The target is a DUF465 domain-containing protein. The site was a mostly helical surface where charged and polar side chains lie among hydrophobic ones.

Target sequence: MLDWFKTKFHEHRERRRIARELEPESFRVLARELRDLAVIAQRLWPRQHKFYAKIKRIQAEMEQLDKLASKPEFRRLSPEKRMQLRQSLIQSRDQLIETVQTAPSPTSMLQ

Starting antibody Fv: VH: QITLKESGPTLVKPTQTLTLTCTVSGFSLIIYQMHWIRQPPGKALEWLGVIFTNDDEEYNAAFMSRLTITKDNSKNQVVLTMNNMDPVDTATYYCARVELLIFGPDYWGQGTLVTVSS VL: DIQMTQSPSSLSASVGDRVTITCKASQDIDDLLAWYQQKPGKAPKLLIYDAKKRFTGVPDRFSGSGYGTDFTFTISSLQPEDIATYFCQQALEYPATFGQGTKLEIK

The two are predicted to dock like this:
Amino acid sequence: MLDWFKTKFHEHRERRRIARELEPESFRVLARELRDLAVIAQRLWPRQHKFYAKIKRIQAEMEQLDKLASKPEFRRLSPEKRMQLRQSLIQSRDQLIETVQTAPSPTSMLQ
Amino acid sequence: QITLKESGPTLVKPTQTLTLTCTVSGFSLIIYQMHWIRQPPGKALEWLGVIFTNDDEEYNAAFMSRLTITKDNSKNQVVLTMNNMDPVDTATYYCARVELLIFGPDYWGQGTLVTVSS
Amino acid sequence: DIQMTQSPSSLSASVGDRVTITCKASQDIDDLLAWYQQKPGKAPKLLIYDAKKRFTGVPDRFSGSGYGTDFTFTISSLQPEDIATYFCQQALEYPATFGQGTKLEIK
């Protein structure tokens, strides 16, 4: 009996957390985070063609997402599809963070 | 199940306008870029253009004066219009979707062969 | 526009063989390269994106590698159902451009 109530409470809290993560504003926040990381990365990797070209593509797509998430049609996407999109954004953010963390030092570029 | 299907005329005379409709199911057009790509017989694939999630468009410069891409999210349809067809435009025409951050098409339609001849 | 040069144009191999196809971009495209399989009369199917990531449901015998301008696609152990033409595509900029294809046949 007590374990049944604890399970139901956890399930309720988890559903509420997931619902908040799938709100359009959460996607706009992630899009802005990716754009901000792109700016930082461009300052750290001015000579890295891989980083520069791919970063500009990510920036353009995050601008599309920011606008898309503000449209009423975005809420009509299924929770499953919105979660899948969120997972893709998180994977891209993690890759971009790793790229920033491996940037060469400015001193090594001068030598 | 994700499906894309191209439909329209299979035979077009030179100078006529081609209109092809891509009808999709199993996904929402709101979050996908929709691309048109063709393959002339025995030749490489040629990218024609895209309509983005924000309804902006981009066209291959070689064709841009002749191309228009539109979409209707409520009908699950994307339409390609290509003016002034010529025999060299004979090809199989595909629509394809692109998910954000994958950058290239993940699902394609079966294609429709369009022959341009007198 | 970015040109994609693919080699070889055709290839014959036996079941169980390791097959390698290469693609060269006319300029640096980072890892924004995709590989497709196209069987006769059918639409292309995405196998690999971002040079090395397998798309959903793609068997692990298919792999990709490379960065910048030189890219490699590998089938580790060729199966009879792998008879197809294989294309690369750069996904960095518009217009998207494709390799001319490699026709793979079984001996």
């Amino acid at each position: 009996m007590l374990d049944w109530f604890k399970t139901k409470f956890h399930e309720h809290r988890e559903r509420r957390r997931i619902a908040r993560e799938l709100e359009p504003e959460s996607f706009r926040v992630l899009a802005r985070e990716l754009r901000d990381l792109a700016v930082i990365a461009q300052r750290l990797w001015p000579r890295q063609h891989k980083f520069y070209a791919k970063i500009k593509r990510i920036q353009a797509e995050m601008e599309q997402l920011d606008k898309l998430a503000s449209k009423p049609e975005f809420r009509r996407l299924s929770p499953e599809k919105r979660m899948q999109l969120r997972q893709s954004l998180i994977q891209s953010r993690d890759q971009l963070i790793e790229t920033v963390q491996t940037a060469p030092s400015p001193t090594s570029m001068l030598q | 199940q994700i499906t894309l299907k191209e439909s329209g005329p299979t035979l077009v005379k030179p100078t006529q306008t081609l209109t092809l409709t891509c009808t999709v199911s199993g996904f929402s057009l709101i979050i996908y870029q929709m691309h048109w790509i063709r393959q002339p017989p025995g030749k490489a694939l040629e990218w024609l253009g895209v309509i983005f999630t924000n309804d902006d468009e981009e066209y291959n410069a070689a064709f841009m004066s002749r191309l228009t891409i539109t979409k209707d999210n409520s009908k699950n349809q994307v339409v390609l219009t290509m003016n002034n067809m010529d025999p060299v435009d004979t090809a199989t025409y595909y629509c394809a979707r692109v998910e954000l951050l994958i950058f290239g098409p993940d699902y394609w339609g079966q294609g429709t062969l369009v022959t341009v001849s007198s | 526009d970015i040109q994609m040069t693919q080699s070889p144009s055709s290839l014959s191999a036996s079941v169980g063989d390791r097959v390698t196809i290469t693609c060269k971009a006319s300029q640096d495209i980072d890892d924004l390269l995709a590989w497709y399989q196209q069987k006769p009369g059918k639409a292309p199917k995405l196998l690999i994106y971002d040079a090395k990531k397998r798309f959903t449901g793609v068997p692990d015998r298919f792999s990709g590698s490379g960065y910048g301008t030189d890219f490699t696609f590998t089938i580790s152990s060729l199966q009879p159902e792998d008879i197809a033409t294989y294309f690369c595509q750069q996904a960095l900029e518009y217009p998207a451009t494709f390799g001319q294809g490699t026709k793979l046949e079984i001996k």

All structures and outcomes here came from a prediction model rather than from measurement, so real binding may differ. HC and LC mark the binder's heavy and light chains, each numbered sequentially rather than by an antibody scheme. Residues without a prefix belong to the target. The parent is the best design at the start of each round.

## Round 1: HC 31 and 100

HC I31→V + HC L100→H altered a CDR-H1 residue that lay against L68, L77 and K81, and a CDR-H3 residue that met E61 and L65. With these replacements, predicted binding became far looser, and the parent stayed.

The variant could not be placed reliably. A shorter side chain or a more polar one could have weakened hydrophobic packing, but neither replacement was tested alone.

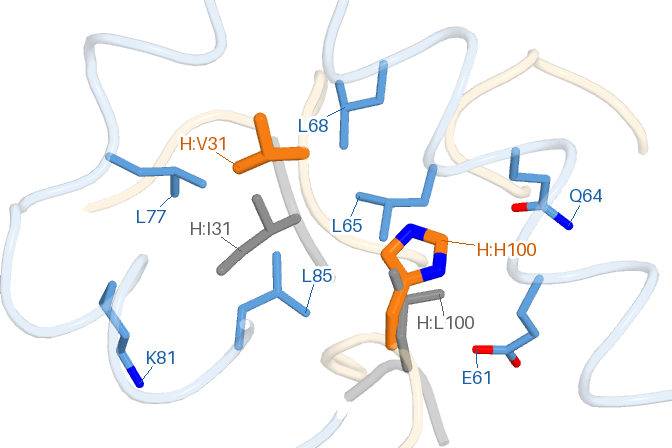
HC I31→V + HC L100→H near E61, L65, L68, L77 and K81, with old side chains gray, new ones orange and target residues blue. The close-ups each come from a single predicted structure, whose polar contacts are dashed; the discussion ignores those that don't recur across predictions.

## Round 2: HC 101 and LC 92

Next came HC L101→T + LC L92→F. HC L101 nestled against M62, S88 and L89, its backbone hydrogen-bonding to E61. LC L92 touched A53, its backbone bonding to R57. Versus the parent, this variant was probably a far weaker binder, and it was dropped.

No dependable pose emerged. Threonine may have underfilled the space beside M62 and L89, although phenylalanine could also have contributed.

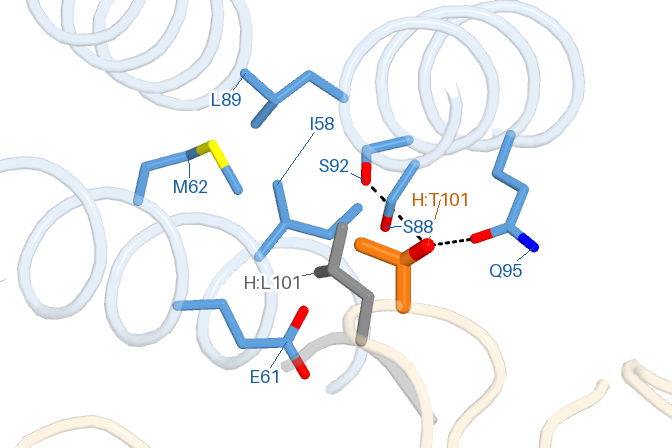
HC L101→T near E61, M62, S88 and L89.

## Round 3: HC 54 and LC 91

HC N54→Y + LC A91→F changed a CDR-H2 residue that grazed Q64, K67 and K71, and a CDR-L3 residue whose backbone bonded to R57. The prediction placed the pair about level with the parent, which was retained.

The tyrosine rested on K67 and K71. The phenylalanine kept the backbone bond and added packing against R57, but LC L92 lost its own bond to R57. Gains and losses may have cancelled.

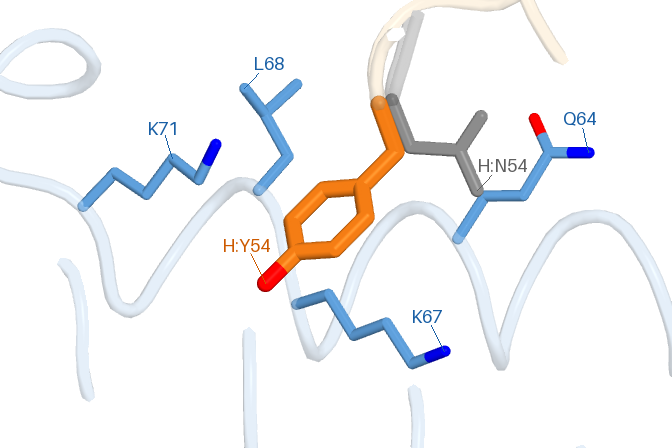
HC N54→Y beside Q64, K67, L68 and K71.

## Round 4: HC 101

HC L101→K replaced only the leucine facing M62, S88 and L89. Introducing it gave much looser modelled binding, so the parent stood.

There was no trustworthy pose to inspect. Burying a charge beside methionine and leucine was a likely cost.

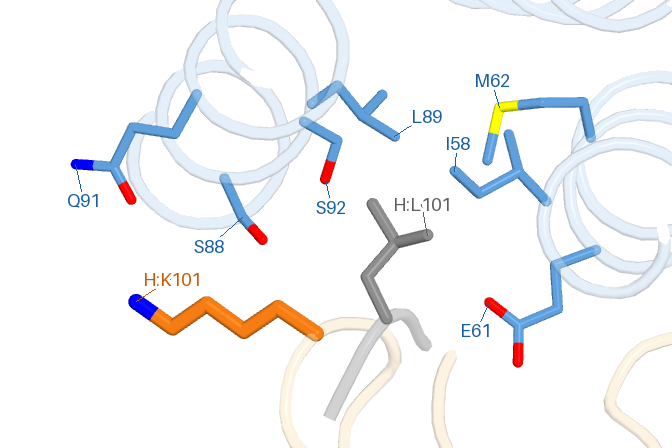
HC L101→K among I58, E61, M62, S88 and L89.

## Round 5: HC 101

HC L101→W put a bulky aromatic in place of that same leucine. Compared with the parent, it was predicted to be far weaker and was discarded.

Its placement was also uncertain. Tryptophan is hydrophobic, so the result suggested that size and shape mattered here too.

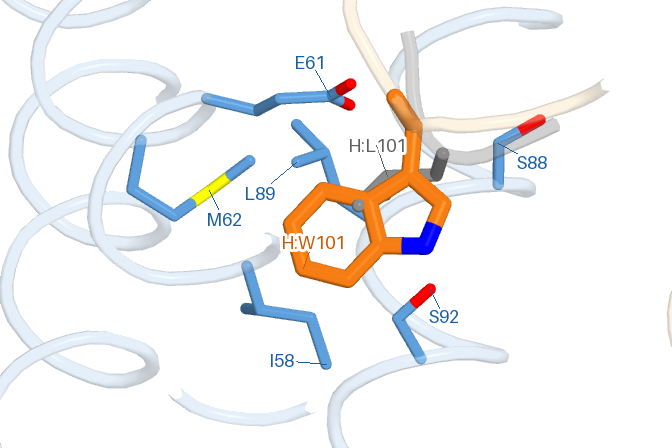
HC L101→W overlaid on the parent's pose, near I58, M62, S88 and L89.

## Round 6: HC 99 and LC 31

HC E99→H + LC D31→Q exchanged acidic residues that formed salt bridges with K81 and K54, respectively. The calculation put this variant far below the parent, which remained.

No reliable complex was obtained. Histidine and glutamine can form hydrogen bonds but carry no negative charge, so lost pairing with either lysine, or both, was a plausible cause.

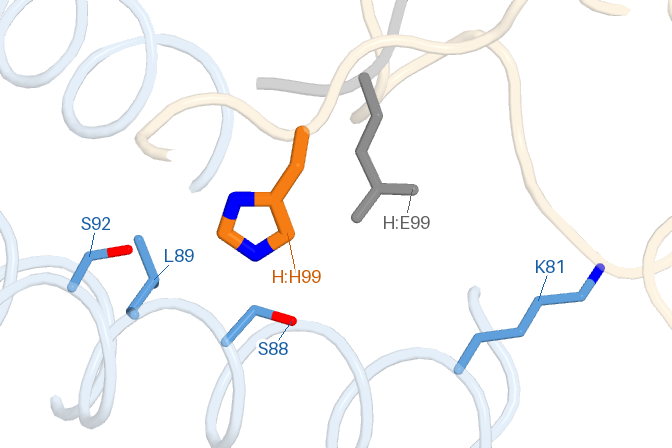
HC E99→H near K81, S88, L89 and S92.

## Round 7: HC 30 and 32

HC I30→R + HC Y32→W changed CDR-H1, where isoleucine leaned on E73 and L77 and tyrosine hydrogen-bonded to K81. With both introduced, expected binding was far looser, and neither was kept.

The model did not settle on a pose. Tryptophan lacks the tyrosine hydroxyl, and arginine would bring positive charge near R76. Either might have hurt.

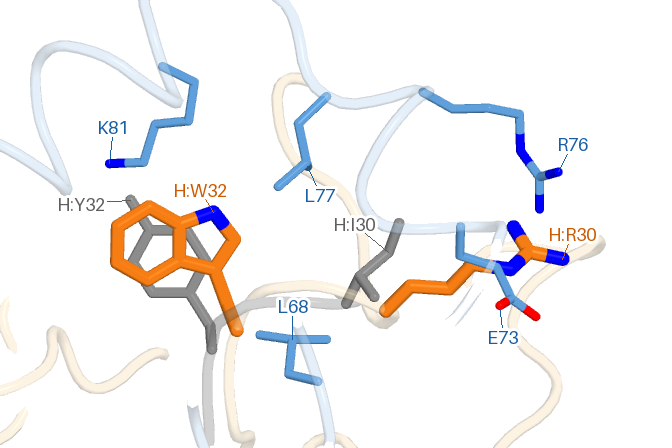
HC I30→R + HC Y32→W overlaid on the parent's pose, near E73, R76, L77 and K81.

## Round 8: HC 30 and 53

HC I30→V + HC T53→V trimmed the residue on E73 and L77 and replaced a threonine hydrogen-bonded to Q64. Versus the parent, this was probably about as good a binder, and the parent stayed.

HC V30 preserved the isoleucine's contacts, while HC V53 lay against Q64 and L68. Nonpolar packing may have compensated for the missing hydrogen bond.

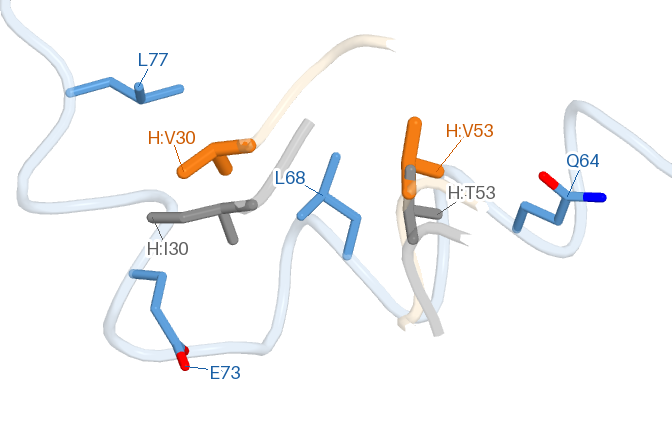
HC I30→V + HC T53→V with Q64, L68, E73 and L77.

## Round 9: HC 52 and 103

HC F52→K + HC F103→N replaced aromatic rings, the first resting on Q64 and the second on R57 and E61. The model ranked the variant below the parent, and it was set aside.

The lysine still touched Q64. The asparagine hydrogen-bonded to R57 but no longer packed against it or E61, and LC L92 lost its backbone bond to R57. The new polar contact probably did not repay these losses, though the lysine's share was unresolved.

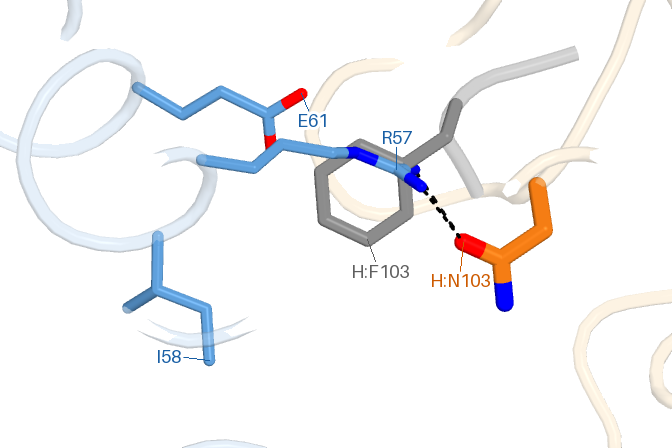
HC F103→N beside R57, I58 and E61.

## Round 10: LC 53

LC K53→T altered a CDR-L2 residue with no consistent target contact. Introducing it left predicted binding about steady, and it was not adopted.

Threonine made no lasting contact either, which likely explained the indifference.

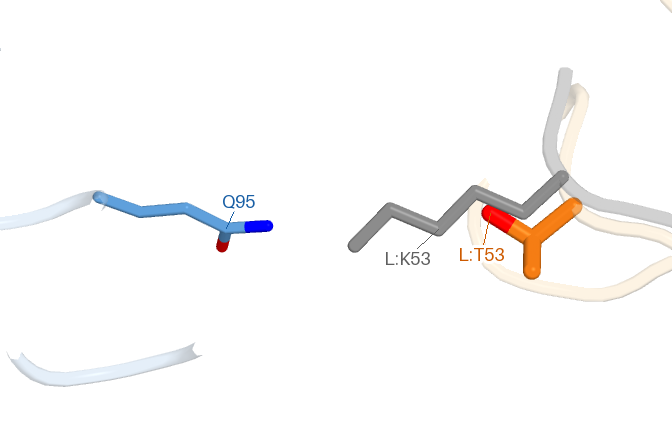
LC K53→T with Q95.

## Round 11: HC 54 and LC 92

HC N54→Q + LC L92→Y lengthened the residue skimming Q64, K67 and K71 and replaced the leucine contacting A53 and R57. Against the parent, the variant was expected to bind about equally well, so the parent continued.

Glutamine lay along K67 and hydrogen-bonded to K71. Tyrosine kept the A53 contact without the backbone bond to R57, and framework residue LC Y67 gained contact with F51. This looked like another even trade.

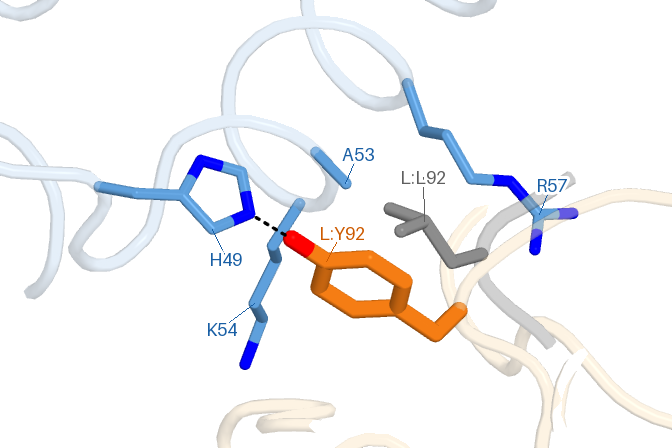
LC L92→Y near H49, A53, K54 and R57.

## Round 12: HC 54 and LC 92

HC N54→L + LC L92→V put aliphatic side chains at the same positions, one loosely facing Q64, K67 and K71, the other contacting A53 and R57. The prediction placed this variant above the parent, and it became the new parent.

HC L54 packed against Q64, K67, L68 and K71. LC V92 held A53 but lost the R57 bond. Leucine reached hydrophobic L68, as tyrosine and glutamine had not, which may have helped, although neither replacement was isolated.

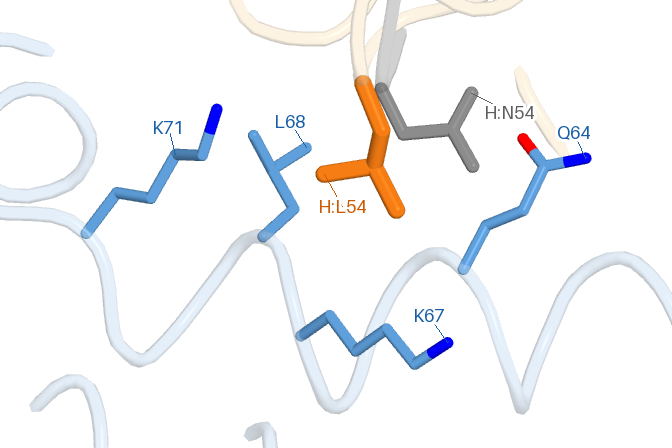
HC N54→L beside Q64, K67, L68 and K71.

## Round 13: HC 28 and 33

HC S28→D + HC Q33→N changed residues that only brushed L77 and E61, respectively. With these in place, computed binding was tighter, and both were carried forward.

HC D28 formed a salt bridge with R76, while HC N33 had only marginal contact with Q64. The charge pair offered a plausible explanation, but the pair of replacements shared the credit.

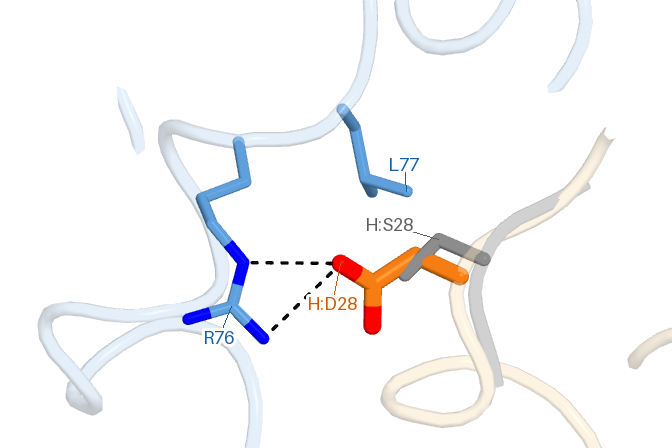
HC S28→D with R76 and L77.

## Round 14: HC 103

HC F103→M swapped the ring on R57 and E61 for a flexible side chain. Versus the parent, this was probably a far weaker binder, so phenylalanine stayed.

Methionine touched R57 but not E61. LC V92 gained a backbone bond to R57, yet HC I30 and HC I31 lost contact with L68, and LC D30 lost a hydrogen bond to the A53 backbone. The flat ring may have helped seat the wider interface.

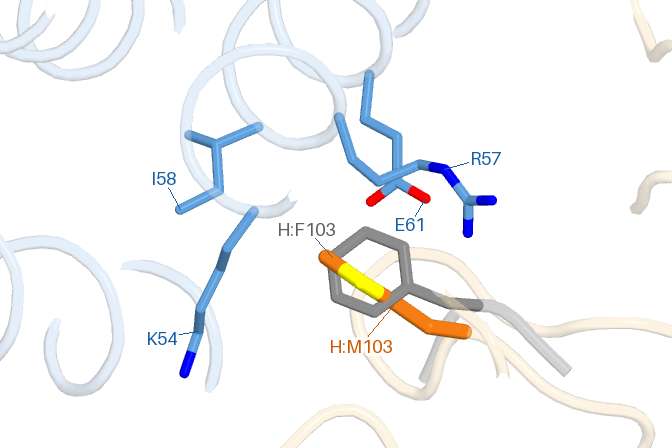
HC F103→M near K54, R57, I58 and E61.

## Round 15: HC 53

HC T53→I replaced a threonine that, in this parent, rested on L68. The model placed the variant above the parent, and it was kept.

Isoleucine packed against Q64 and L68, and HC D56 gained a hydrogen bond to Q64. Meanwhile, HC I30 lost L68 and E73, and HC I31 lost L68. Isoleucine may have filled this patch better than valine did in round 8, but that variant had a different parent and another replacement, and the contacts alone did not settle the reason.

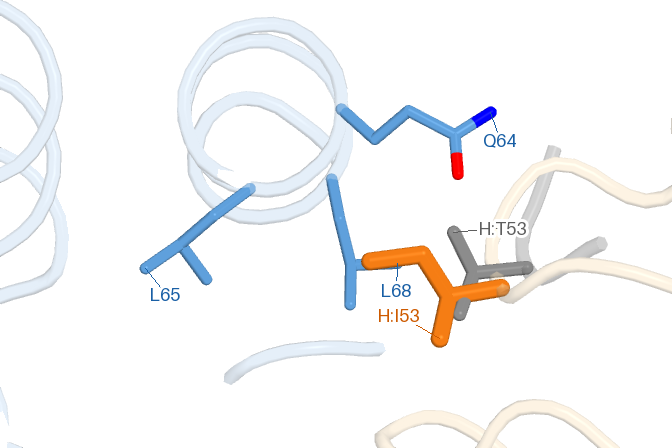
HC T53→I beside Q64, L65 and L68.

## The resulting design

The best design carried HC S28→D + HC Q33→N + HC T53→I + HC N54→L + LC L92→V. It was predicted to bind far better than the start, with a confidently modelled interface.

Final sequence: VH: QITLKESGPTLVKPTQTLTLTCTVSGFDLIIYNMHWIRQPPGKALEWLGVIFILDDEEYNAAFMSRLTITKDNSKNQVVLTMNNMDPVDTATYYCARVELLIFGPDYWGQGTLVTVSS VL: DIQMTQSPSSLSASVGDRVTITCKASQDIDDLLAWYQQKPGKAPKLLIYDAKKRFTGVPDRFSGSGYGTDFTFTISSLQPEDIATYFCQQAVEYPATFGQGTKLEIK

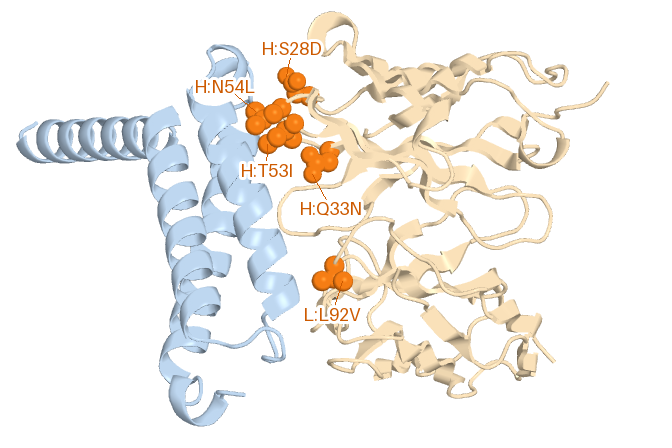
The final complex, with the target pale blue, the binder pale orange and side chains differing from the start as orange spheres.

The predictions favored a closely fitted hydrophobic CDR-H3: HC L100 against L65, leucine at HC 101 beside M62 and L89, and the HC F103 ring across R57, I58 and E61. Nearby, they favored aliphatic side chains at HC 53 and 54 over Q64 and L68, and at HC 30 and 31 against L77.

Around that packing, the preferred design matched basic target residues with acids: HC D28 with R76, HC E99 with K81, and LC D31 and LC D50 with K54. HC Y32 also hydrogen-bonded to K81. LC 53, 91 and 92 appeared more tolerant of change.

The clearest things to avoid were lysine or tryptophan at HC 101 and methionine at HC 103. Paired replacements also argued, less directly, against making the hydrophobic contacts polar or removing the acids that faced the target's lysines.